# Mutations in a nanobody directed at a bacterial acyl carrier protein

Target, bacterial acyl carrier protein: MKNYICEIFAHNVGLSPSEIFENDLTLSEIIAHSDNLHNSIDLMEVFAKTANIIEKEYGVNVRLPAFSLDTPISKVLEVFLLETQKV

Starting nanobody, numbered sequentially along the chain: QVQLVETGGGLVQAGGSLRLSCAASGNIFSIDAMGWYRQAPGKQRELVAAINSDGNIKYADSVQGRFTISRDNAKNAVYLQMNSLTPEDTAVYFCNALIYIRPNPDTGIIYWGQGTQVTVSS

All structures and effects on binding described here are computational predictions, not measurements.

## Step 1: N52R, K58S, G108D

In the starting nanobody, the current lead, CDR2 residue N52 hydrogen-bonds to target S40, and K58 forms a salt bridge with target E45. G108 in CDR3 pairs its backbone with that of target L69. Together the mutations are predicted to weaken binding, and they are dropped. D108 keeps the pairing and R52 lies against target N39 and I41, but both CDR2 polar bonds vanish, a likely cause.

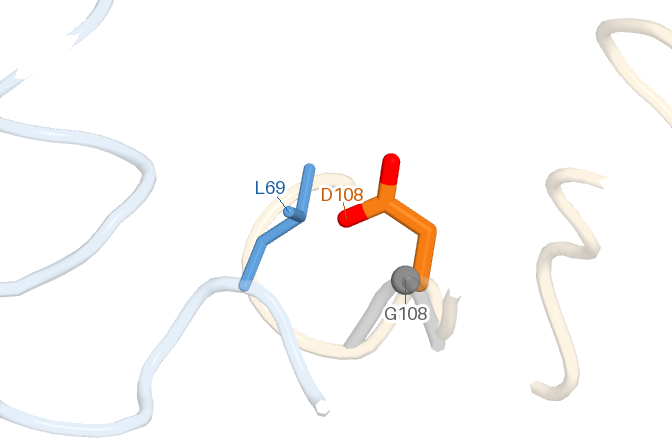
G108D beside target L69, with the old side chain in gray, the new in orange and target residues in blue. Here and below, any dashes link polar atoms that lie close in one sampled model; the text goes by what most predictions agree on, which may be fewer bonds.

## Step 2: K58R, L98V

Binder K58 pairs with target E45, while L98 in CDR3 rests on target L69. The variant is expected to bind about as tightly as the current lead, which stays. R58 switches its salt bridge to target D42, and V98 shifts to target S40 and M44, apparently an even trade.

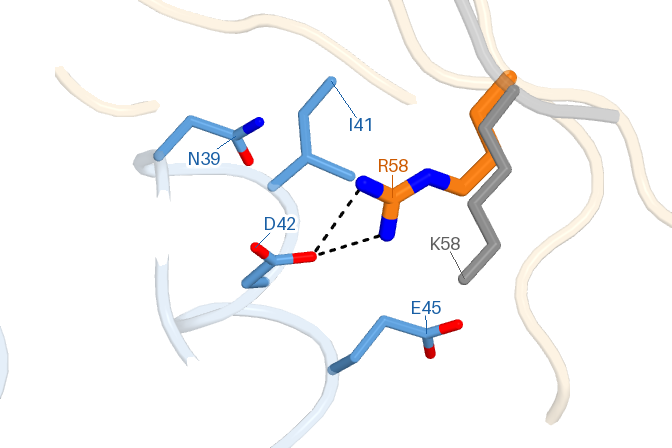
K58R with target I41, D42 and E45.

## Step 3: D106G, I110L

In CDR3, D106 only grazes target S28 and D70, whereas I110 sits against target L43, M44 and F47 and pairs its backbone with F67. Adopting both mutations would leave predicted binding essentially unchanged, so neither is kept. G106 remains peripheral, and L110 loses only target L43, suggesting that this hydrophobic patch tolerates either isomer.

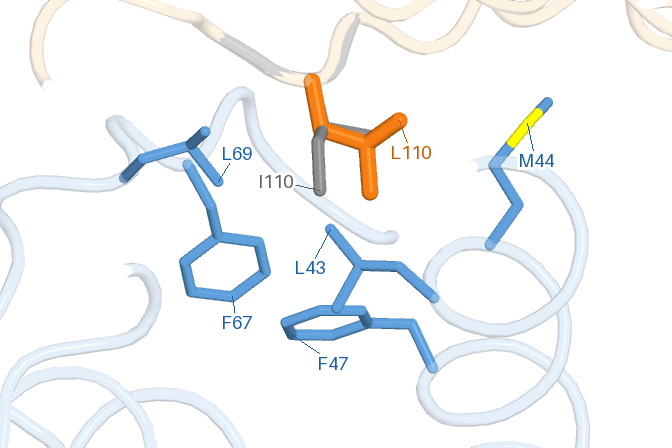
I110L with target L43, M44, F47 and F67.

## Step 4: A33Q, N56D

A33 in CDR1 contacts target S40 and M44, and N56 in CDR2 skims target N39 and I41. The pair has no appreciable effect on modelled binding and is set aside. Q33 also reaches target I41, but binder N52 loses that contact, perhaps cancelling any gain. D56 stays marginal.

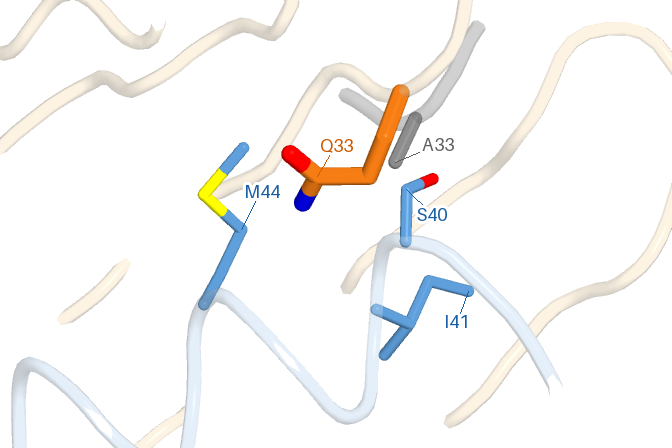
A33Q with target S40, I41 and M44.

## Step 5: L98I, I110Y

Binder L98 leans on target L69, and I110 occupies the target's L43/M44/F47 patch. This variant is predicted to bind more loosely than the current lead and is discarded. Y110 hydrogen-bonds to the target M44 backbone but leaves L43, while I98 moves from target L69 to M44. The two may fit poorly together.

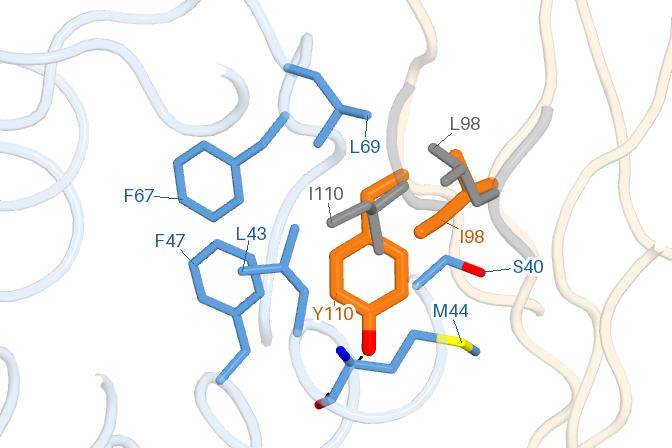
L98I and I110Y with target L43, M44, F47 and L69.

## Step 6: L98Q, I109L

In CDR3, L98 touches target L69, and I109 lies over target A66 and S68. Introducing both mutations would bring a predicted loss of binding, so the current lead stands. Q98 makes only glancing contact, and L109 exchanges target A66 for F67. Lost packing at binder position 98 is a plausible cause.

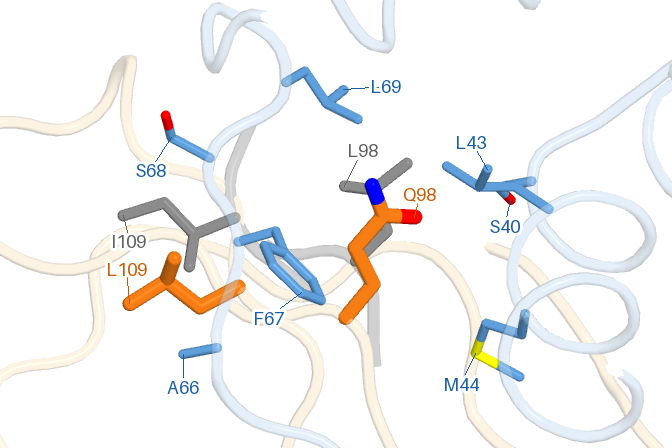
L98Q and I109L with target A66, F67, S68 and L69.

## Step 7: N56D, Y100I

Binder N56 brushes target N39 and I41, and Y100 in CDR3 brushes target L69. The mutations have little effect on computed binding and are not retained. D56 is still peripheral and I100 has no stable contact, so neither position seems to contribute much.

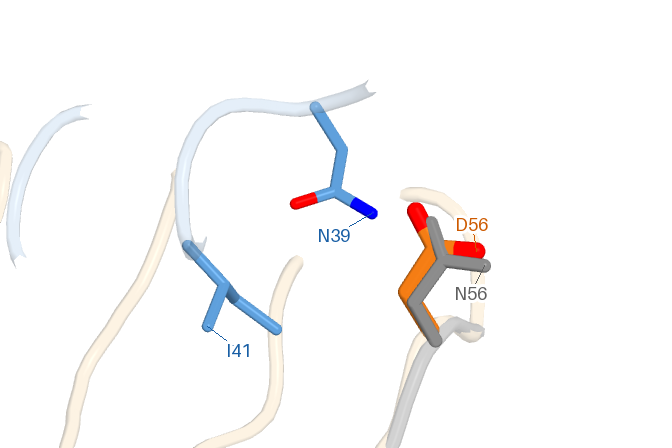
N56D near target N39 and I41.

## Step 8: D106R, G108D

Binder D106 lies at the rim near target S28 and D70, and G108 bonds to the target L69 backbone. Predicted binding matches the current lead, which remains. R106 forms no salt bridge with target D70, and D108 preserves the backbone bond. G108D thus looks tolerable, pointing to the CDR2 mutations as the problem in step 1.

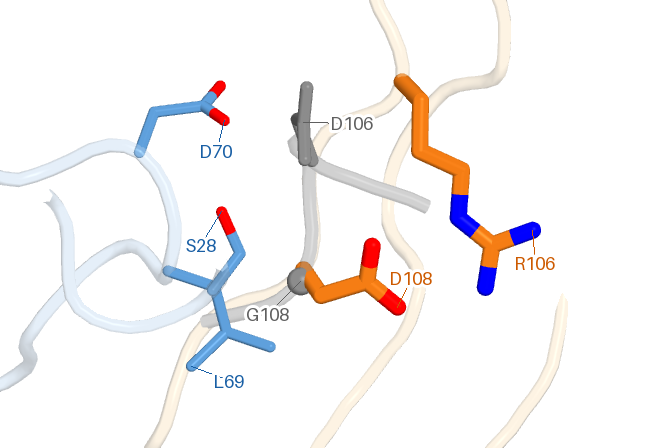
D106R and G108D with target S28, L69 and D70.

## Step 9: I51Y, N96P, D106T

I51 in CDR2 grazes target I41. In CDR3, N96 contacts target M44 and D106 sits at the rim. Taking on all three would improve predicted binding, and this variant becomes the current lead. The new side chains make much the same contacts, but binder framework residues Y37 and W112 gain, respectively, a hydrogen bond to target E45 and packing against F47. Proline may reshape the base of CDR3, although no mutation can be credited individually.

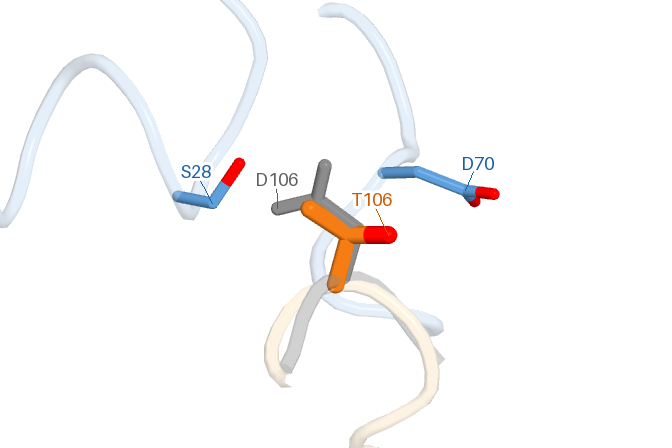
D106T near target S28 and D70.

## Step 10: A33H, P96I, T106Y

Binder A33 now only skims target S40 and M44, P96 rests on target M44, and T106 is peripheral. The combination greatly weakens predicted binding and is rejected. H33 hydrogen-bonds to target S40, I96 still meets M44 and Y106 stays at the rim, but binder Y37 loses its new bond to target E45. Removing the proline or crowding position 33 may be responsible.

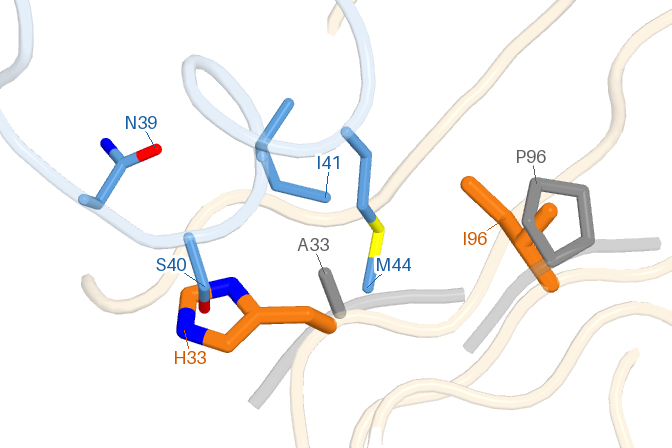
A33H and P96I with target S40, I41 and M44.

## Step 11: T107I, I110Y

T107 in CDR3 has no persistent contact, and I110 packs against target L43 and F47. The variant is expected to bind more loosely, and the current lead is kept. I107 hardly reaches target S68, while Y110 adds target M44, L69 and a hydrogen bond to the S40 backbone. These richer contacts do not explain the decline.

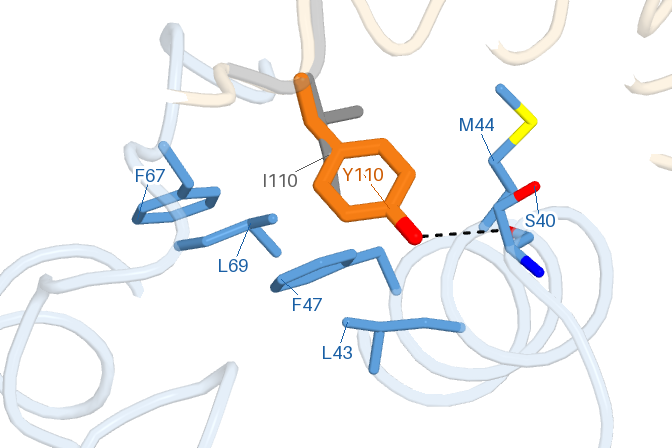
I110Y with target S40, L43, M44, F47 and L69.

## Step 12: L98M, Y111F

In CDR3, L98 contacts target S40 and L69, and Y111 covers target A66. Making both mutations would produce no real change in modelled binding, so neither is carried forward. M98 and F111 reproduce those contacts, suggesting that the tyrosine hydroxyl is dispensable.

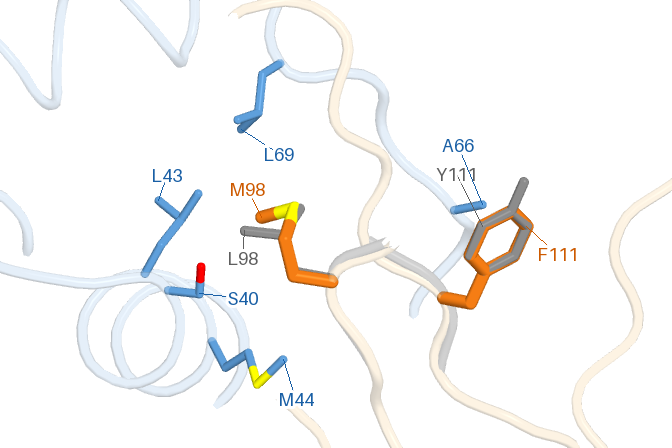
L98M and Y111F with target S40, A66 and L69.

## Step 13: N52T, I110Y

Binder N52 lies against target I41, and I110 against target L43 and F47. The pair improves predicted binding and enters the current lead. T52 adds target N39. Y110 again spans target L43, M44, F47 and L69 and bonds to the S40 backbone, as suits a hydrophobic ring with a polar tip. Step 11 has the same tyrosine contacts, so the difference probably lies in gaining T52, keeping T107, or both.

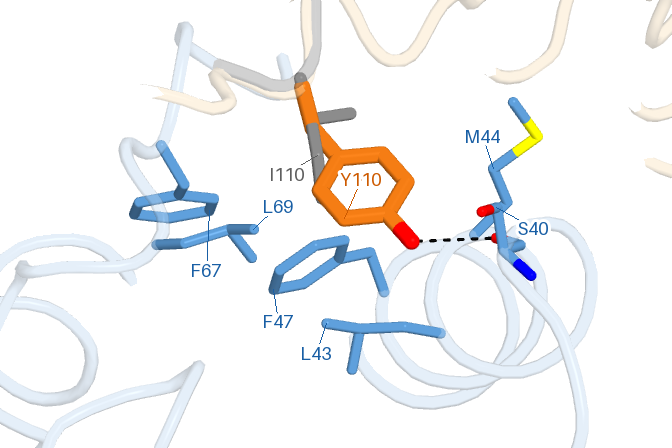
I110Y with target S40, L43, M44, F47 and L69.

## Step 14: Y51T, L98R

Binder Y51 just reaches target I41, and L98 now packs only against target L69. The variant is predicted to bind more tightly and becomes the current lead. T51 remains marginal, while R98 spans target S40 and L69 without a salt bridge. Binder D32 and A33 close in on target S40, with A33 adding a backbone hydrogen bond. The long arginine may help seat CDR1, though its effect is not separated from Y51T.

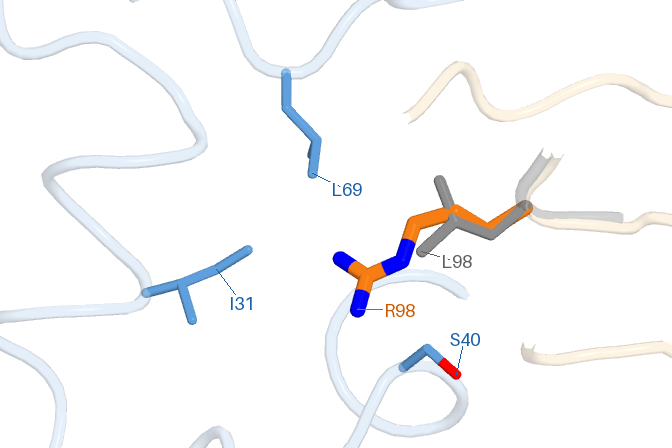
L98R with target I31, S40 and L69.

## Step 15: A33N, T52Q

Binder A33 bonds through its backbone to target S40 and contacts I41, while T52 lies on target N39 and I41. Accepting both mutations would cause a large loss of predicted binding, so they are dropped. Both amides hydrogen-bond to target S40, but binder D32 loses its packing there, and T107 loses the hydrogen bond it now makes to target D70. The larger side chains may displace a close-fitting interface.

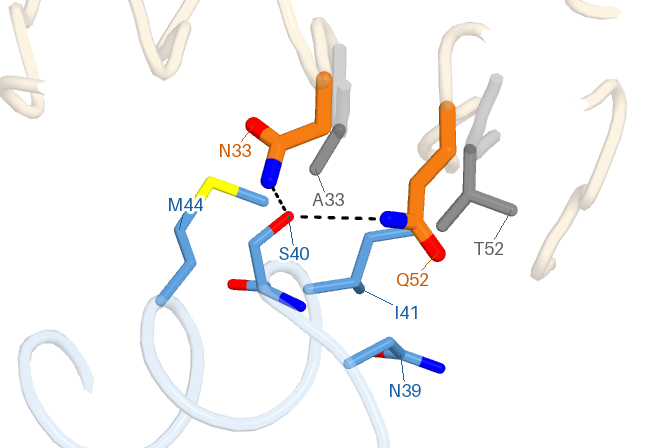
A33N and T52Q with target N39, S40 and I41.

## Step 16: A50S, T107V, I109P

A50 in CDR2 touches target I41. In CDR3, T107 contacts target L69 and hydrogen-bonds to D70, and I109 rests on target S68. The mutations sharply weaken predicted binding and are discarded. The complex cannot be modelled reliably, so any explanation is tentative: valine lacks threonine's hydroxyl, and proline could distort the stretch that pairs with the target backbone.

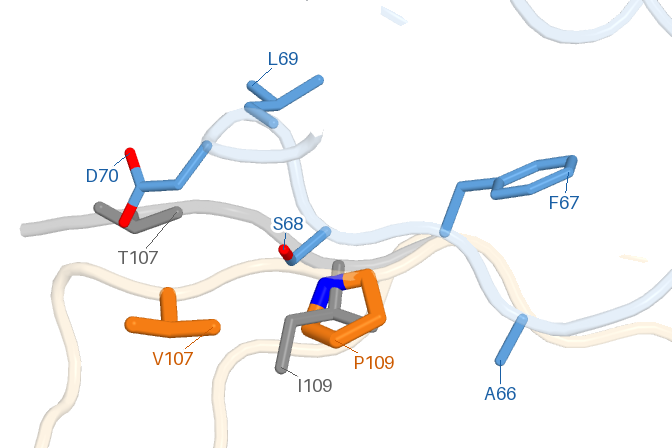
T107V and I109P with target F67, S68, L69 and D70.

## Step 17: R98L, T107I

Binder R98 spans target S40 and L69, and T107 bonds to target D70. This variant is expected to bind far more loosely than the current lead, which stays. L98 retains only target L69, I107 cannot hydrogen-bond to D70 through its side chain, and binder D32 packs less closely on target S40. Either mutation may contribute, although every variant that replaces T107 with a hydrophobic residue fares worse.

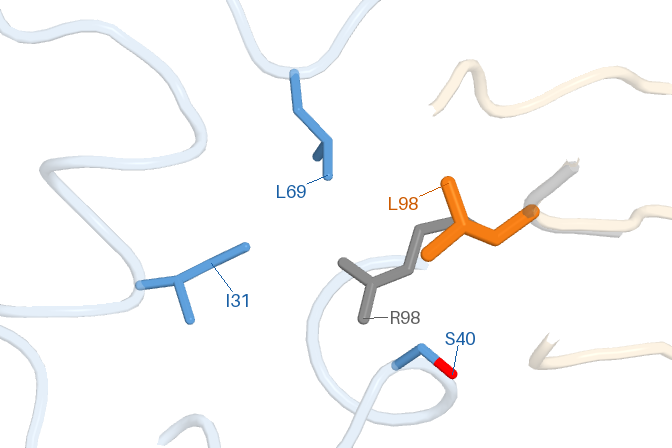
R98L with target I31, S40 and L69.

## Step 18: T52Q, I109H

Binder T52 contacts target N39 and I41, and I109 contacts target S68. With both mutations, predicted binding would fall steeply, so neither is adopted. The new side chains keep the same partners, but binder A33 loses its hydrogen bond to target S40, and both A33 and D32 lose packing there. As in step 15, Q52 may unsettle CDR1, though it is never tested alone.

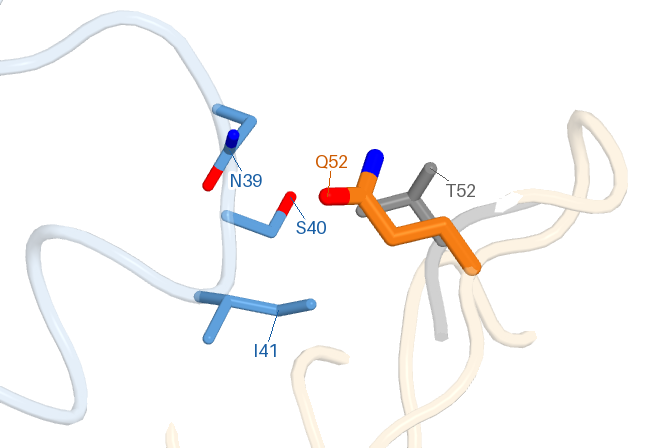
T52Q with target N39, S40 and I41.

## Final design and interface preferences

The best design is the lead from step 14, carrying I51T, N52T, N96P, L98R, D106T and I110Y. It is predicted to bind far better than the starting nanobody, with a confidently modelled interface.

Final sequence: QVQLVETGGGLVQAGGSLRLSCAASGNIFSIDAMGWYRQAPGKQRELVAATTSDGNIKYADSVQGRFTISRDNAKNAVYLQMNSLTPEDTAVYFCPARIYIRPNPTTGIYYWGQGTQVTVSS

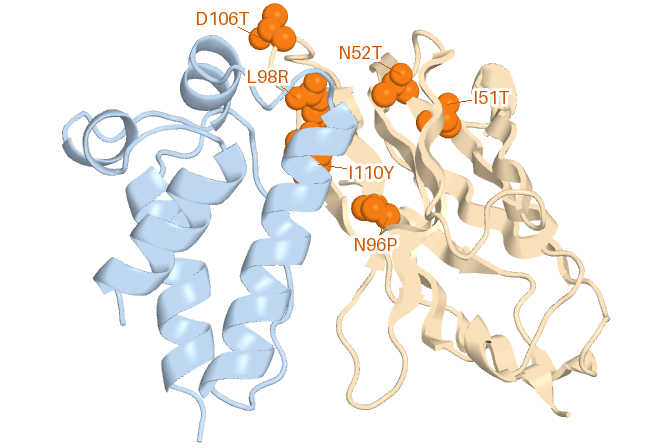
The final complex, with the target in pale blue, the binder in pale orange and side chains that differ from the start as orange spheres.

The predictions favor covering the target's hydrophobic L43/M44/F47 patch with binder P96, Y110 and W112, although tyrosine at 110 helps only in some combinations. They favor a CDR3 backbone that pairs with target F67 and L69 through positions 110 and 108, with a hydroxyl at 107 for target D70. Around target S40 and I41, the preferred arrangement has compact binder residues at 33, 50 and 52, a hydrogen bond from D32, and a long R98 reaching across to target L69. Binder R45 and K58 supply positive charges for target E55 and E45. These salt bridges persist in the final design, though R45 is never varied.

Binder positions 56, 100 and 106 appear permissive. The predictions disfavor variants with long side chains at 52, histidine or asparagine at 33, or hydrophobic residues at 107, and every variant that replaces I109 fares worse. Each of these trends comes from combined mutations, and added hydrogen bonds alone do not ensure better predicted binding.